Designing a nanobody against a sigma-70 region 4 protein

The target is a protein from an unclassified Synechococcus that contains an RNA polymerase sigma-70 region 4 domain. The binder is a nanobody of 126 residues.

Target sequence: MASLGEPAHACAEDEQLDWLKSVLHQLEGMTGMVLQAHLIEGQSLKDLAQAMNCSRSSLRRHLHEGLSTLREWARRDGLIHVQTR

Starting nanobody: QVQLVESGGGPVEAGGSLRLSCAASGRTSDIRLIAWFRQAPGKEREFLSVLFWDVGFTSIADSVKGRFTMSRDPAKITVYLQMNGLKPEDTAVYYCAASSGGGLEAARRPEAYDDWGQGTQVTVSS

Backbone model:
Amino acid sequence: MASLGEPAHACAEDEQLDWLKSVLHQLEGMTGMVLQAHLIEGQSLKDLAQAMNCSRSSLRRHLHEGLSTLREWARRDGLIHVQTR
Amino acid sequence: QVQLVESGGGPVEAGGSLRLSCAASGRTSDIRLIAWFRQAPGKEREFLSVLFWDVGFTSIADSVKGRFTMSRDPAKITVYLQMNGLKPEDTAVYYCAASSGGGLEAARRPEAYDDWGQGTQVTVSS
Repeated sequence: MASLGEPAHACAEDEQLDWLKSVLHQLEGMTGMVLQAHLIEGQSLKDLAQAMNCSRSSLRRHLHEGLSTLREWARRDGLIHVQTR
Repeated sequence: QVQLVESGGGPVEAGGSLRLSCAASGRTSDIRLIAWFRQAPGKEREFLSVLFWDVGFTSIADSVKGRFTMSRDPAKITVYLQMNGLKPEDTAVYYCAASSGGGLEAARRPEAYDDWGQGTQVTVSS
């Protein structure tokens, strides 16, 4: 189980979603397209693999890398911080 | 598949508070969204809140903003719904649901969710 932070109390929910959409456009190449299509639009990895002419394994790698980057940027930008119990 | 178990429901007086829990097990590494819905007798399921698991962001329905808060336990796959200022109209069965897809735009619709818990009853008396 990955360690995930909790949202910062100063951020409204609309700000979090707007932040996410804006930073997805900053991810270059296939990683950005995969995150936008899969996380925001809800397209399956199967359909994406067919549309993008690549393997599902490649898409899963892009998804994993993109999510890791998003967590780093969210932490850097104050949208989340690591919580321990 | 992901198994979801809700708990923490029960009777409560109006104005009171409850915290619901949803524990996930099974193929939990596939979870991208986890959400709370409720269904009052004779009504359709109503979206309450969703958590985007990988970044920890939440969105909550306008009807319960300010009273309900969604959170998670970072050490395990468990989410919570903190309910304050409870009213008789909050009486319902509360459901936890999980999706392996990242469709935040569809997250308010029950059809976006692959796995559902069995529900926990919340009954708010006047």

The site spans helical stretches around target Gln16, His38 and Leu67, their neighboring loops, and a short strand from His81 to Gln83. Residues are numbered sequentially along each chain, without an antibody numbering scheme. Every structure and outcome here is a computed prediction, untested by experiment.

Each variant carries substitutions in the nanobody's binding loops, CDR1 to CDR3, and is compared with the working design, the best one so far. At first this is the starting nanobody, which has no reliable modelled position on the target and so no contacts to describe.

1. Is Glu105Arg, a charge reversal in CDR3, good or bad for predicted binding? Bad. The variant has no dependable placement either, so contacts cannot explain the decline, and Glu105 stays.

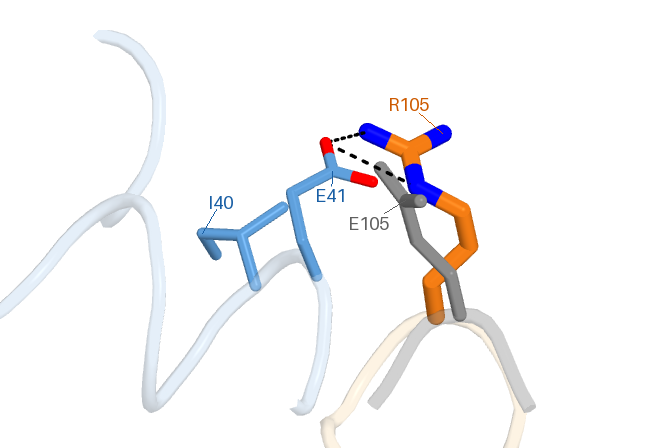
Glu105Arg near target Ile40 and Glu41, with the old side chain gray, the new one orange and target residues blue. In every panel, a dashed line is a polar contact in that particular model; the text counts only contacts that most of the models share.

2. Phe57Ser trades an aromatic ring in CDR2 for a small hydroxyl side chain. Would this variant be expected to bind better or worse than the working design? Worse. Its position on the target is uncertain, leaving the cause unknown.

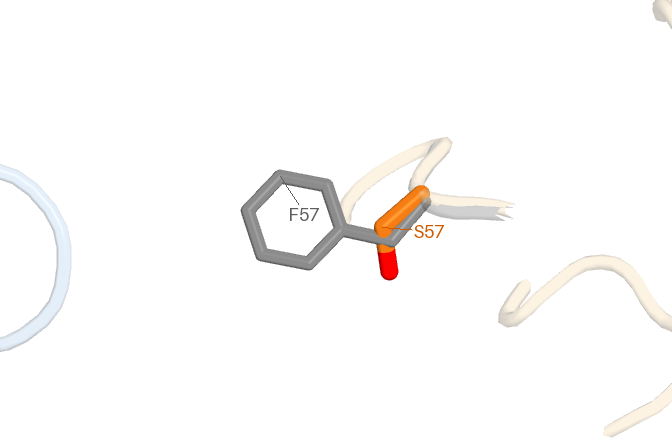
Phe57Ser, with the old binder overlaid on the new pose and no target residue near enough to draw.

3. Now Phe57Ser comes with Thr58Ser, which removes a methyl group next door. Is this variant predicted to be a stronger binder? No, weaker. No credible interface emerges, and the pair is dropped.

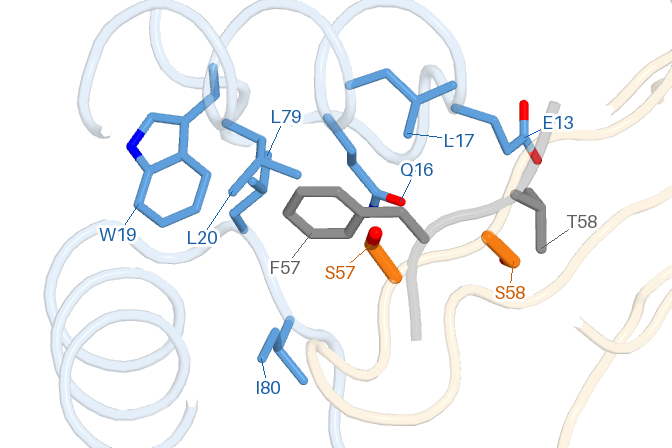
Phe57Ser and Thr58Ser near target Gln16, Trp19, Leu79 and Ile80.

4. Ser29Asp and Arg32Ala add a negative charge to CDR1 and remove a positive one. Good or bad for modelled binding? Neither. The nanobody remains unplaced, and the working design stands.

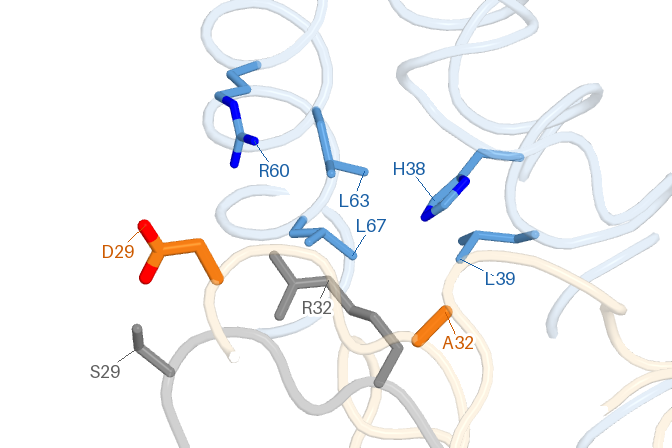
Ser29Asp and Arg32Ala near target His38, Leu39, Arg60 and Leu63.

5. Arg32Met removes a charge from CDR1, while Phe57Thr and Ser59Tyr move aromatic bulk along CDR2. Should we expect better or worse binding? About the same. There is still no trustworthy complex, and none of the three is kept.

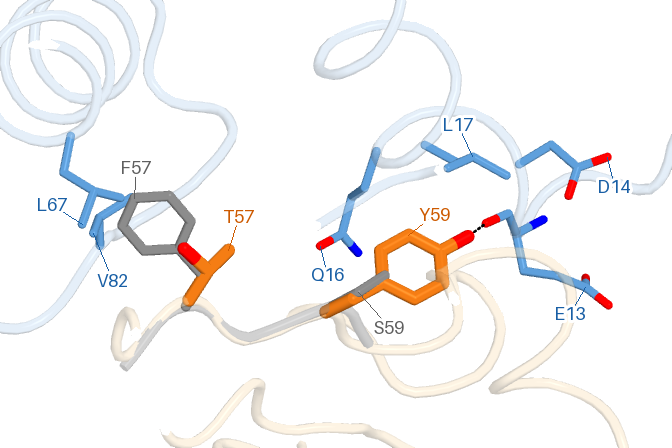
Phe57Thr and Ser59Tyr near target Asp14, Gln16 and Leu17, with the old binder overlaid on the new pose.

6. Asp54Glu lengthens an acid in CDR2, Phe57Leu replaces the nearby ring, and Glu105Ser removes a charge from CDR3. Is the variant a stronger binder in the model? No, equivalent. Its placement stays unresolved, and it is set aside.

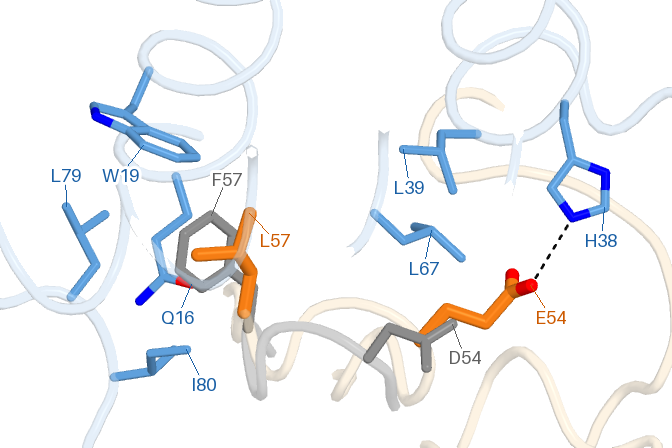
Asp54Glu and Phe57Leu near target Trp19, His38, Leu39 and Leu79.

7. Gly103Ser and Leu104Phe enlarge adjacent CDR3 residues. Does that help or harm predicted binding? It harms it. Without a reliable structure, neither substitution can be singled out, and both are dropped.

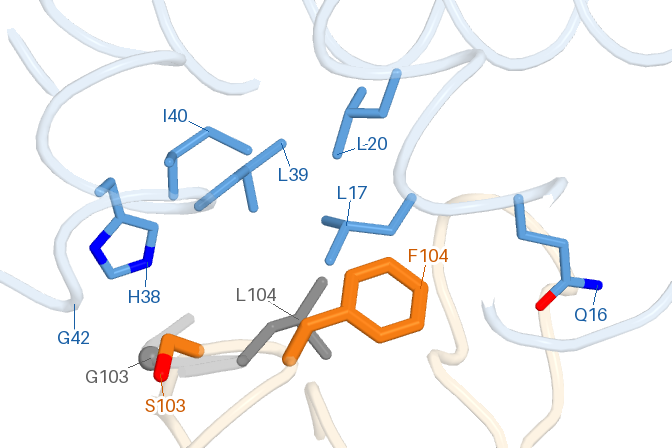
Gly103Ser and Leu104Phe near target Leu17, Leu39 and Ile40.

8. Gly102Arg puts a long, charged side chain at a flexible CDR3 position. Would the variant be expected to bind better or worse? Worse. Losing glycine may restrict the loop, but no dependable complex is available to support that idea.

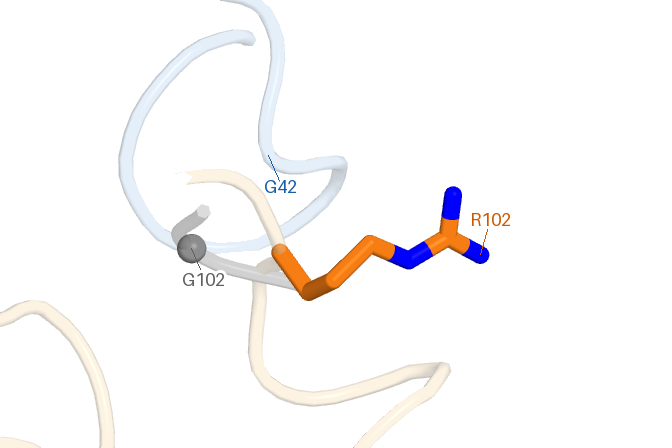
Gly102Arg near target Gly42, with the old binder overlaid on the new pose.

9. Leu104Ile moves the branch point of a hydrophobic CDR3 side chain. Is predicted binding stronger? No, equivalent. The nanobody still has no settled position, and the starting sequence remains the working design.

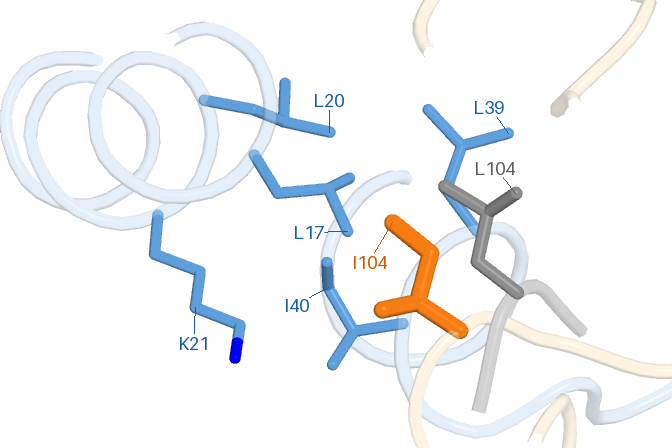
Leu104Ile near target Leu17, Leu20, Leu39 and Ile40.

10. Phe52Leu and Asp54Glu in CDR2 come together with Glu105Arg in CDR3. Good or bad for predicted binding? Good, and this becomes the working design, now with a credible interface. Binder Leu52 rests against target Leu39, and binder Glu54 hydrogen-bonds to target His38. Binder Arg105 packs against target Glu41 and forms a salt bridge with it, while its backbone hydrogen-bonds to that of target Ile40. Hydrophobic packing and complementary charge plausibly cooperate here. No single substitution earns the credit: Glu105Arg alone was unfavorable, and Asp54Glu belonged to an earlier neutral combination.

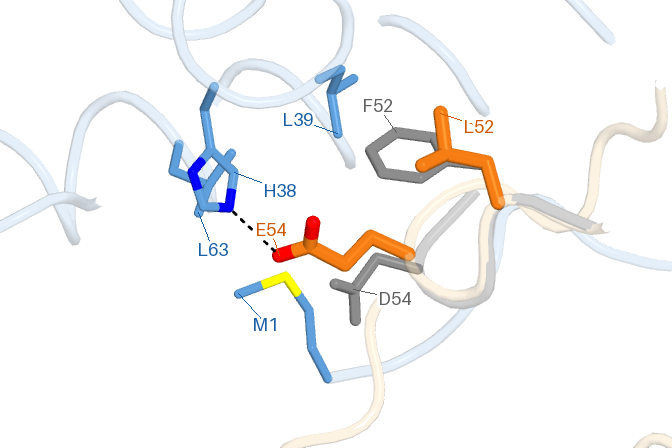
Phe52Leu and Asp54Glu near target His38, Leu39 and Leu63, with the old binder overlaid on the new pose.

11. Leu104Ile returns in this new setting, where binder Leu104 lies against target Leu17 and Ile40 and makes backbone-to-backbone hydrogen bonds with target Leu39 and Ile40. Is the variant predicted to bind better or worse? Neither; about the same. Isoleucine keeps all these contacts, probably because it offers similar hydrophobic bulk on the same backbone. Leu104 stays.

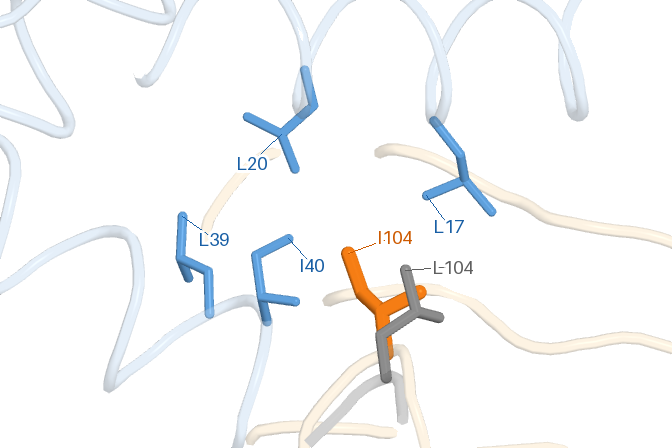
Leu104Ile beside target Leu17, Leu20, Leu39 and Ile40.

12. Phe57Asn puts a small amide in place of a CDR2 ring that packs against target Gln16, Trp19, Leu20 and Ile80. Is this variant a stronger binder in the model? Yes, much stronger, and it becomes the working design. The nanobody shifts on the target. Asn57 contacts target Gln16, Trp19 and Leu79 and hydrogen-bonds to Gln16 through its own backbone, while binder Thr58 loses such a bond. Binder Glu54 gains packing with target Leu67, binder Ser59 with target Gln16, and binder Ser71 with target His81. Removing the ring may let a broader surface settle into place. Smaller residues here did not help the starting nanobody, so the benefit seems to depend on the surrounding sequence.

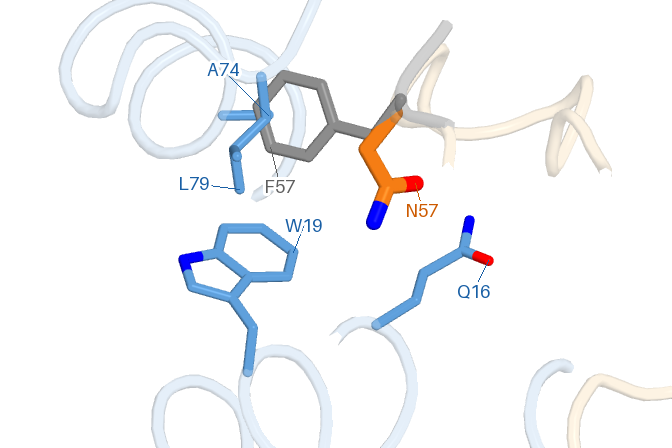
Phe57Asn near target Gln16, Trp19 and Leu79, with the old binder overlaid on the new pose.

13. Gly101Thr adds a branched side chain to a CDR3 residue that only grazes target Gly42. Good or bad for predicted binding? Good, and it is carried forward. Thr101 also just brushes Gly42. Elsewhere, binder Glu54 gains packing with target His38, and binder Ser71 loses a hydrogen bond to target Gln83. These contacts do not clearly explain the gain, though threonine might steady the loop.

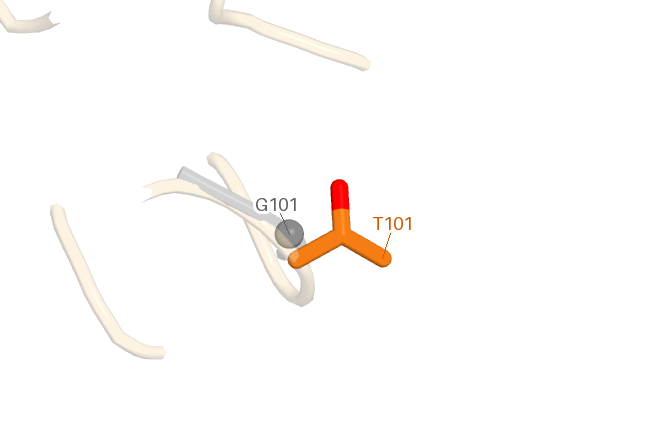
Gly101Thr, with no target residue near enough to draw.

14. Asn57Ser and Thr58Ser shrink neighboring CDR2 residues. Asn57 packs against target Gln16 and hydrogen-bonds to it through both side chain and backbone, while Thr58 has only glancing contact with target Gln16, Leu79 and His81. Should the variant be expected to bind better or worse? Better, and both substitutions enter the working design. Ser57 keeps packing and a side-chain hydrogen bond with Gln16 and also touches Leu79, whose backbone now bonds to that of Ser58. Binder Ser59 gains a hydrogen bond to target Asp14 and loses its backbone bond to Gln16, while binder Val50 gains one. Smaller side chains may let the backbones approach more closely. The same serines were unfavorable in the starting nanobody, which suggests that they need an interface already in place.

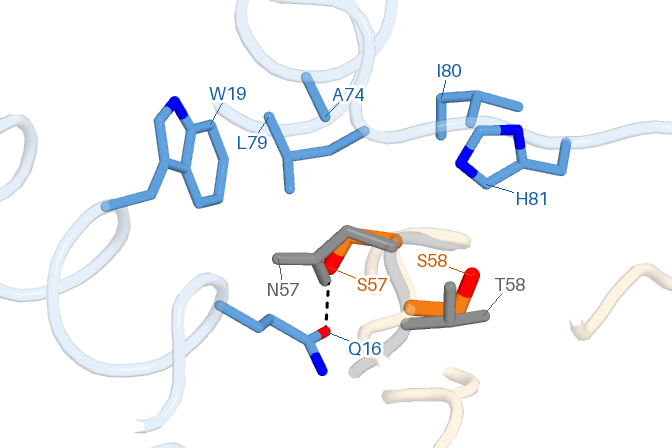
Asn57Ser and Thr58Ser beside target Gln16, Leu79, Ile80 and His81.

15. Gly56Arg and Ser58Gly in CDR2 are combined with Thr101Arg in CDR3. Gly56 skims target Leu79 and Ile80, Ser58 shares a backbone hydrogen bond with Leu79, and Thr101 grazes target Gly42. Is predicted binding stronger? No, far weaker, and the variant is discarded. The model can no longer place the nanobody reliably. The arginines may crowd the interface, or glycine may loosen the backbone at position 58, but these effects cannot be separated.

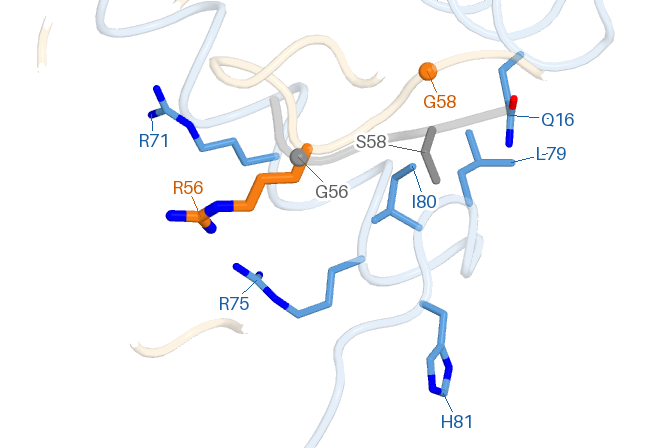
Gly56Arg and Ser58Gly near target Arg71, Arg75, Leu79 and Ile80.

16. Arg32Leu replaces a CDR1 residue that packs against target His38 and hydrogen-bonds to the backbone of target Gly42. Good or bad for modelled binding? Bad, so Arg32 stays. Leucine still touches His38, but its side chain cannot make the hydrogen bond. Binder Glu54 loses its packing with His38, and binder Arg72 loses its backbone bonds to target His81 and Gln83, although binder Thr69 gains contact with His81. Arginine's polar tip may help hold this particular arrangement together, a role not evident in the combinations that replaced it before an interface formed.

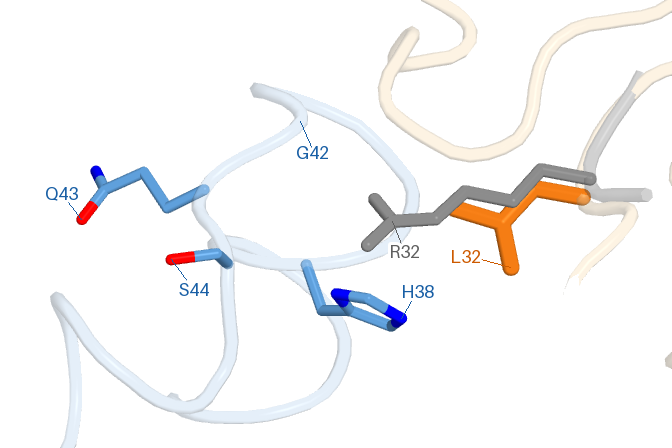
Arg32Leu beside target His38, Gly42, Gln43 and Ser44.

17. Glu54Gln and Gly56Leu in CDR2 accompany Leu104Trp in CDR3. Glu54 packs against target His38, Leu39 and Leu67, hydrogen-bonds to His38, and bonds through its backbone to target Arg71. Gly56 skims target Leu79 and Ile80. Leu104 contacts target Gln16 and Leu17 and pairs with the backbone of target Leu39 and Ile40. Would the variant be expected to bind better or worse? Far worse, with no dependable placement left, so it is dropped. Added bulk at 56 or 104 may obstruct the fit, or the lost charge at 54 may matter. The variant cannot tell us which.

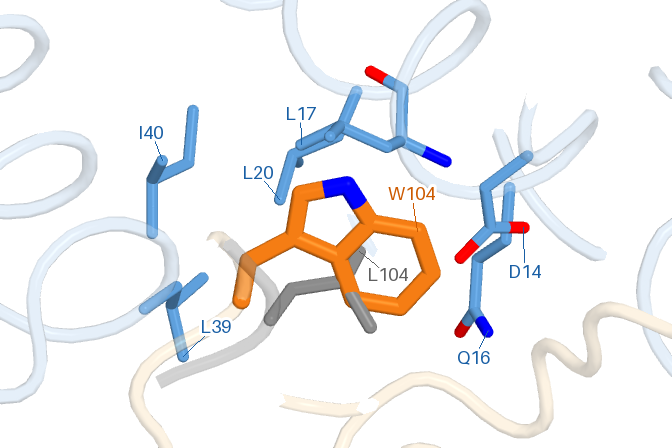
Leu104Trp near target Gln16, Leu17, Leu39 and Ile40, with the variant overlaid on the earlier design's pose.

18. Leu104Ile is tried in the present working design, where Leu104 touches target Gln16 and Leu17 and bonds to the backbone of target Leu39 and Ile40. Is the variant predicted to be a stronger binder? No, equivalent, and Leu104 stays. Isoleucine preserves those contacts and adds packing with Ile40. Binder Val55 gains contact with Leu39, while binder Ser57 loses its packing with Gln16. This patch apparently accepts either aliphatic shape.

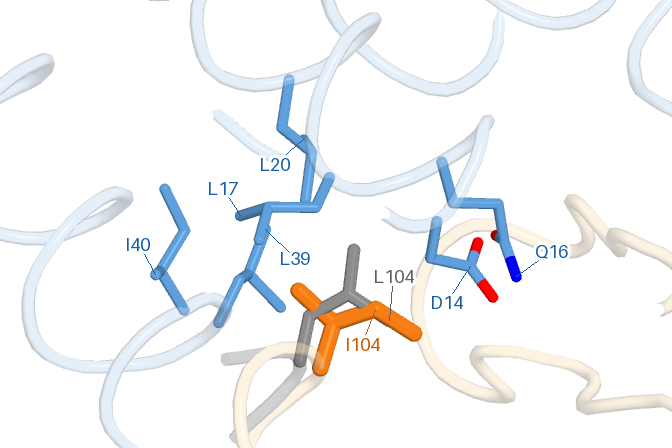
Leu104Ile beside target Gln16, Leu17, Leu39 and Ile40.

The best design overall is variant 14, which carries Phe52Leu, Asp54Glu, Phe57Ser, Thr58Ser, Gly101Thr and Glu105Arg. It is predicted to bind far better than the starting nanobody, and its interface is modelled with confidence.

Final nanobody: QVQLVESGGGPVEAGGSLRLSCAASGRTSDIRLIAWFRQAPGKEREFLSVLLWEVGSSSIADSVKGRFTMSRDPAKITVYLQMNGLKPEDTAVYYCAASSTGGLRAARRPEAYDDWGQGTQVTVSS

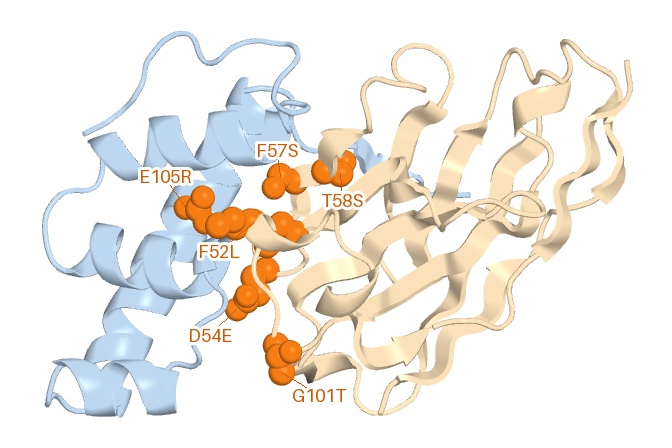
The whole final complex, with the target pale blue, the binder pale orange and side chains that differ from the start as orange spheres.

What does this target want from a binder? Along target His38 to Gly42, the predictions favor a mix of packing and polar contacts. Binder Arg32 reaches the backbone of Gly42, Leu52 covers Leu39, and Glu54 hydrogen-bonds to His38. Binder position 104 suits leucine or isoleucine, lying against target Leu17 with its backbone bonded to Leu39 and Ile40. Binder Arg105 complements target Glu41, despite sitting near the like charge of target Lys21. The residues at 52, 54 and 105 are supported as a set, and threonine is favored over glycine at 101 for unclear reasons.

Around target Asp14, Gln16 and Leu79, the predictions favor small polar side chains at binder positions 57 to 59, once the rest of the interface is established. The unchanged framework extends the contact: binder Lys65 forms a salt bridge with target Glu15, and binder Arg72 pairs its backbone with the target's strand at His81 and Gln83, with binder Arg19, Ser71, Pro74 and Tyr80 packing along that strand.

In this arrangement, the predictions argue against phenylalanine at binder position 57 and leucine at 32. They also suggest avoiding arginine at 102, tested only before an interface formed, and bulky residues at 56 or aromatic ones at 104, tested only in combinations.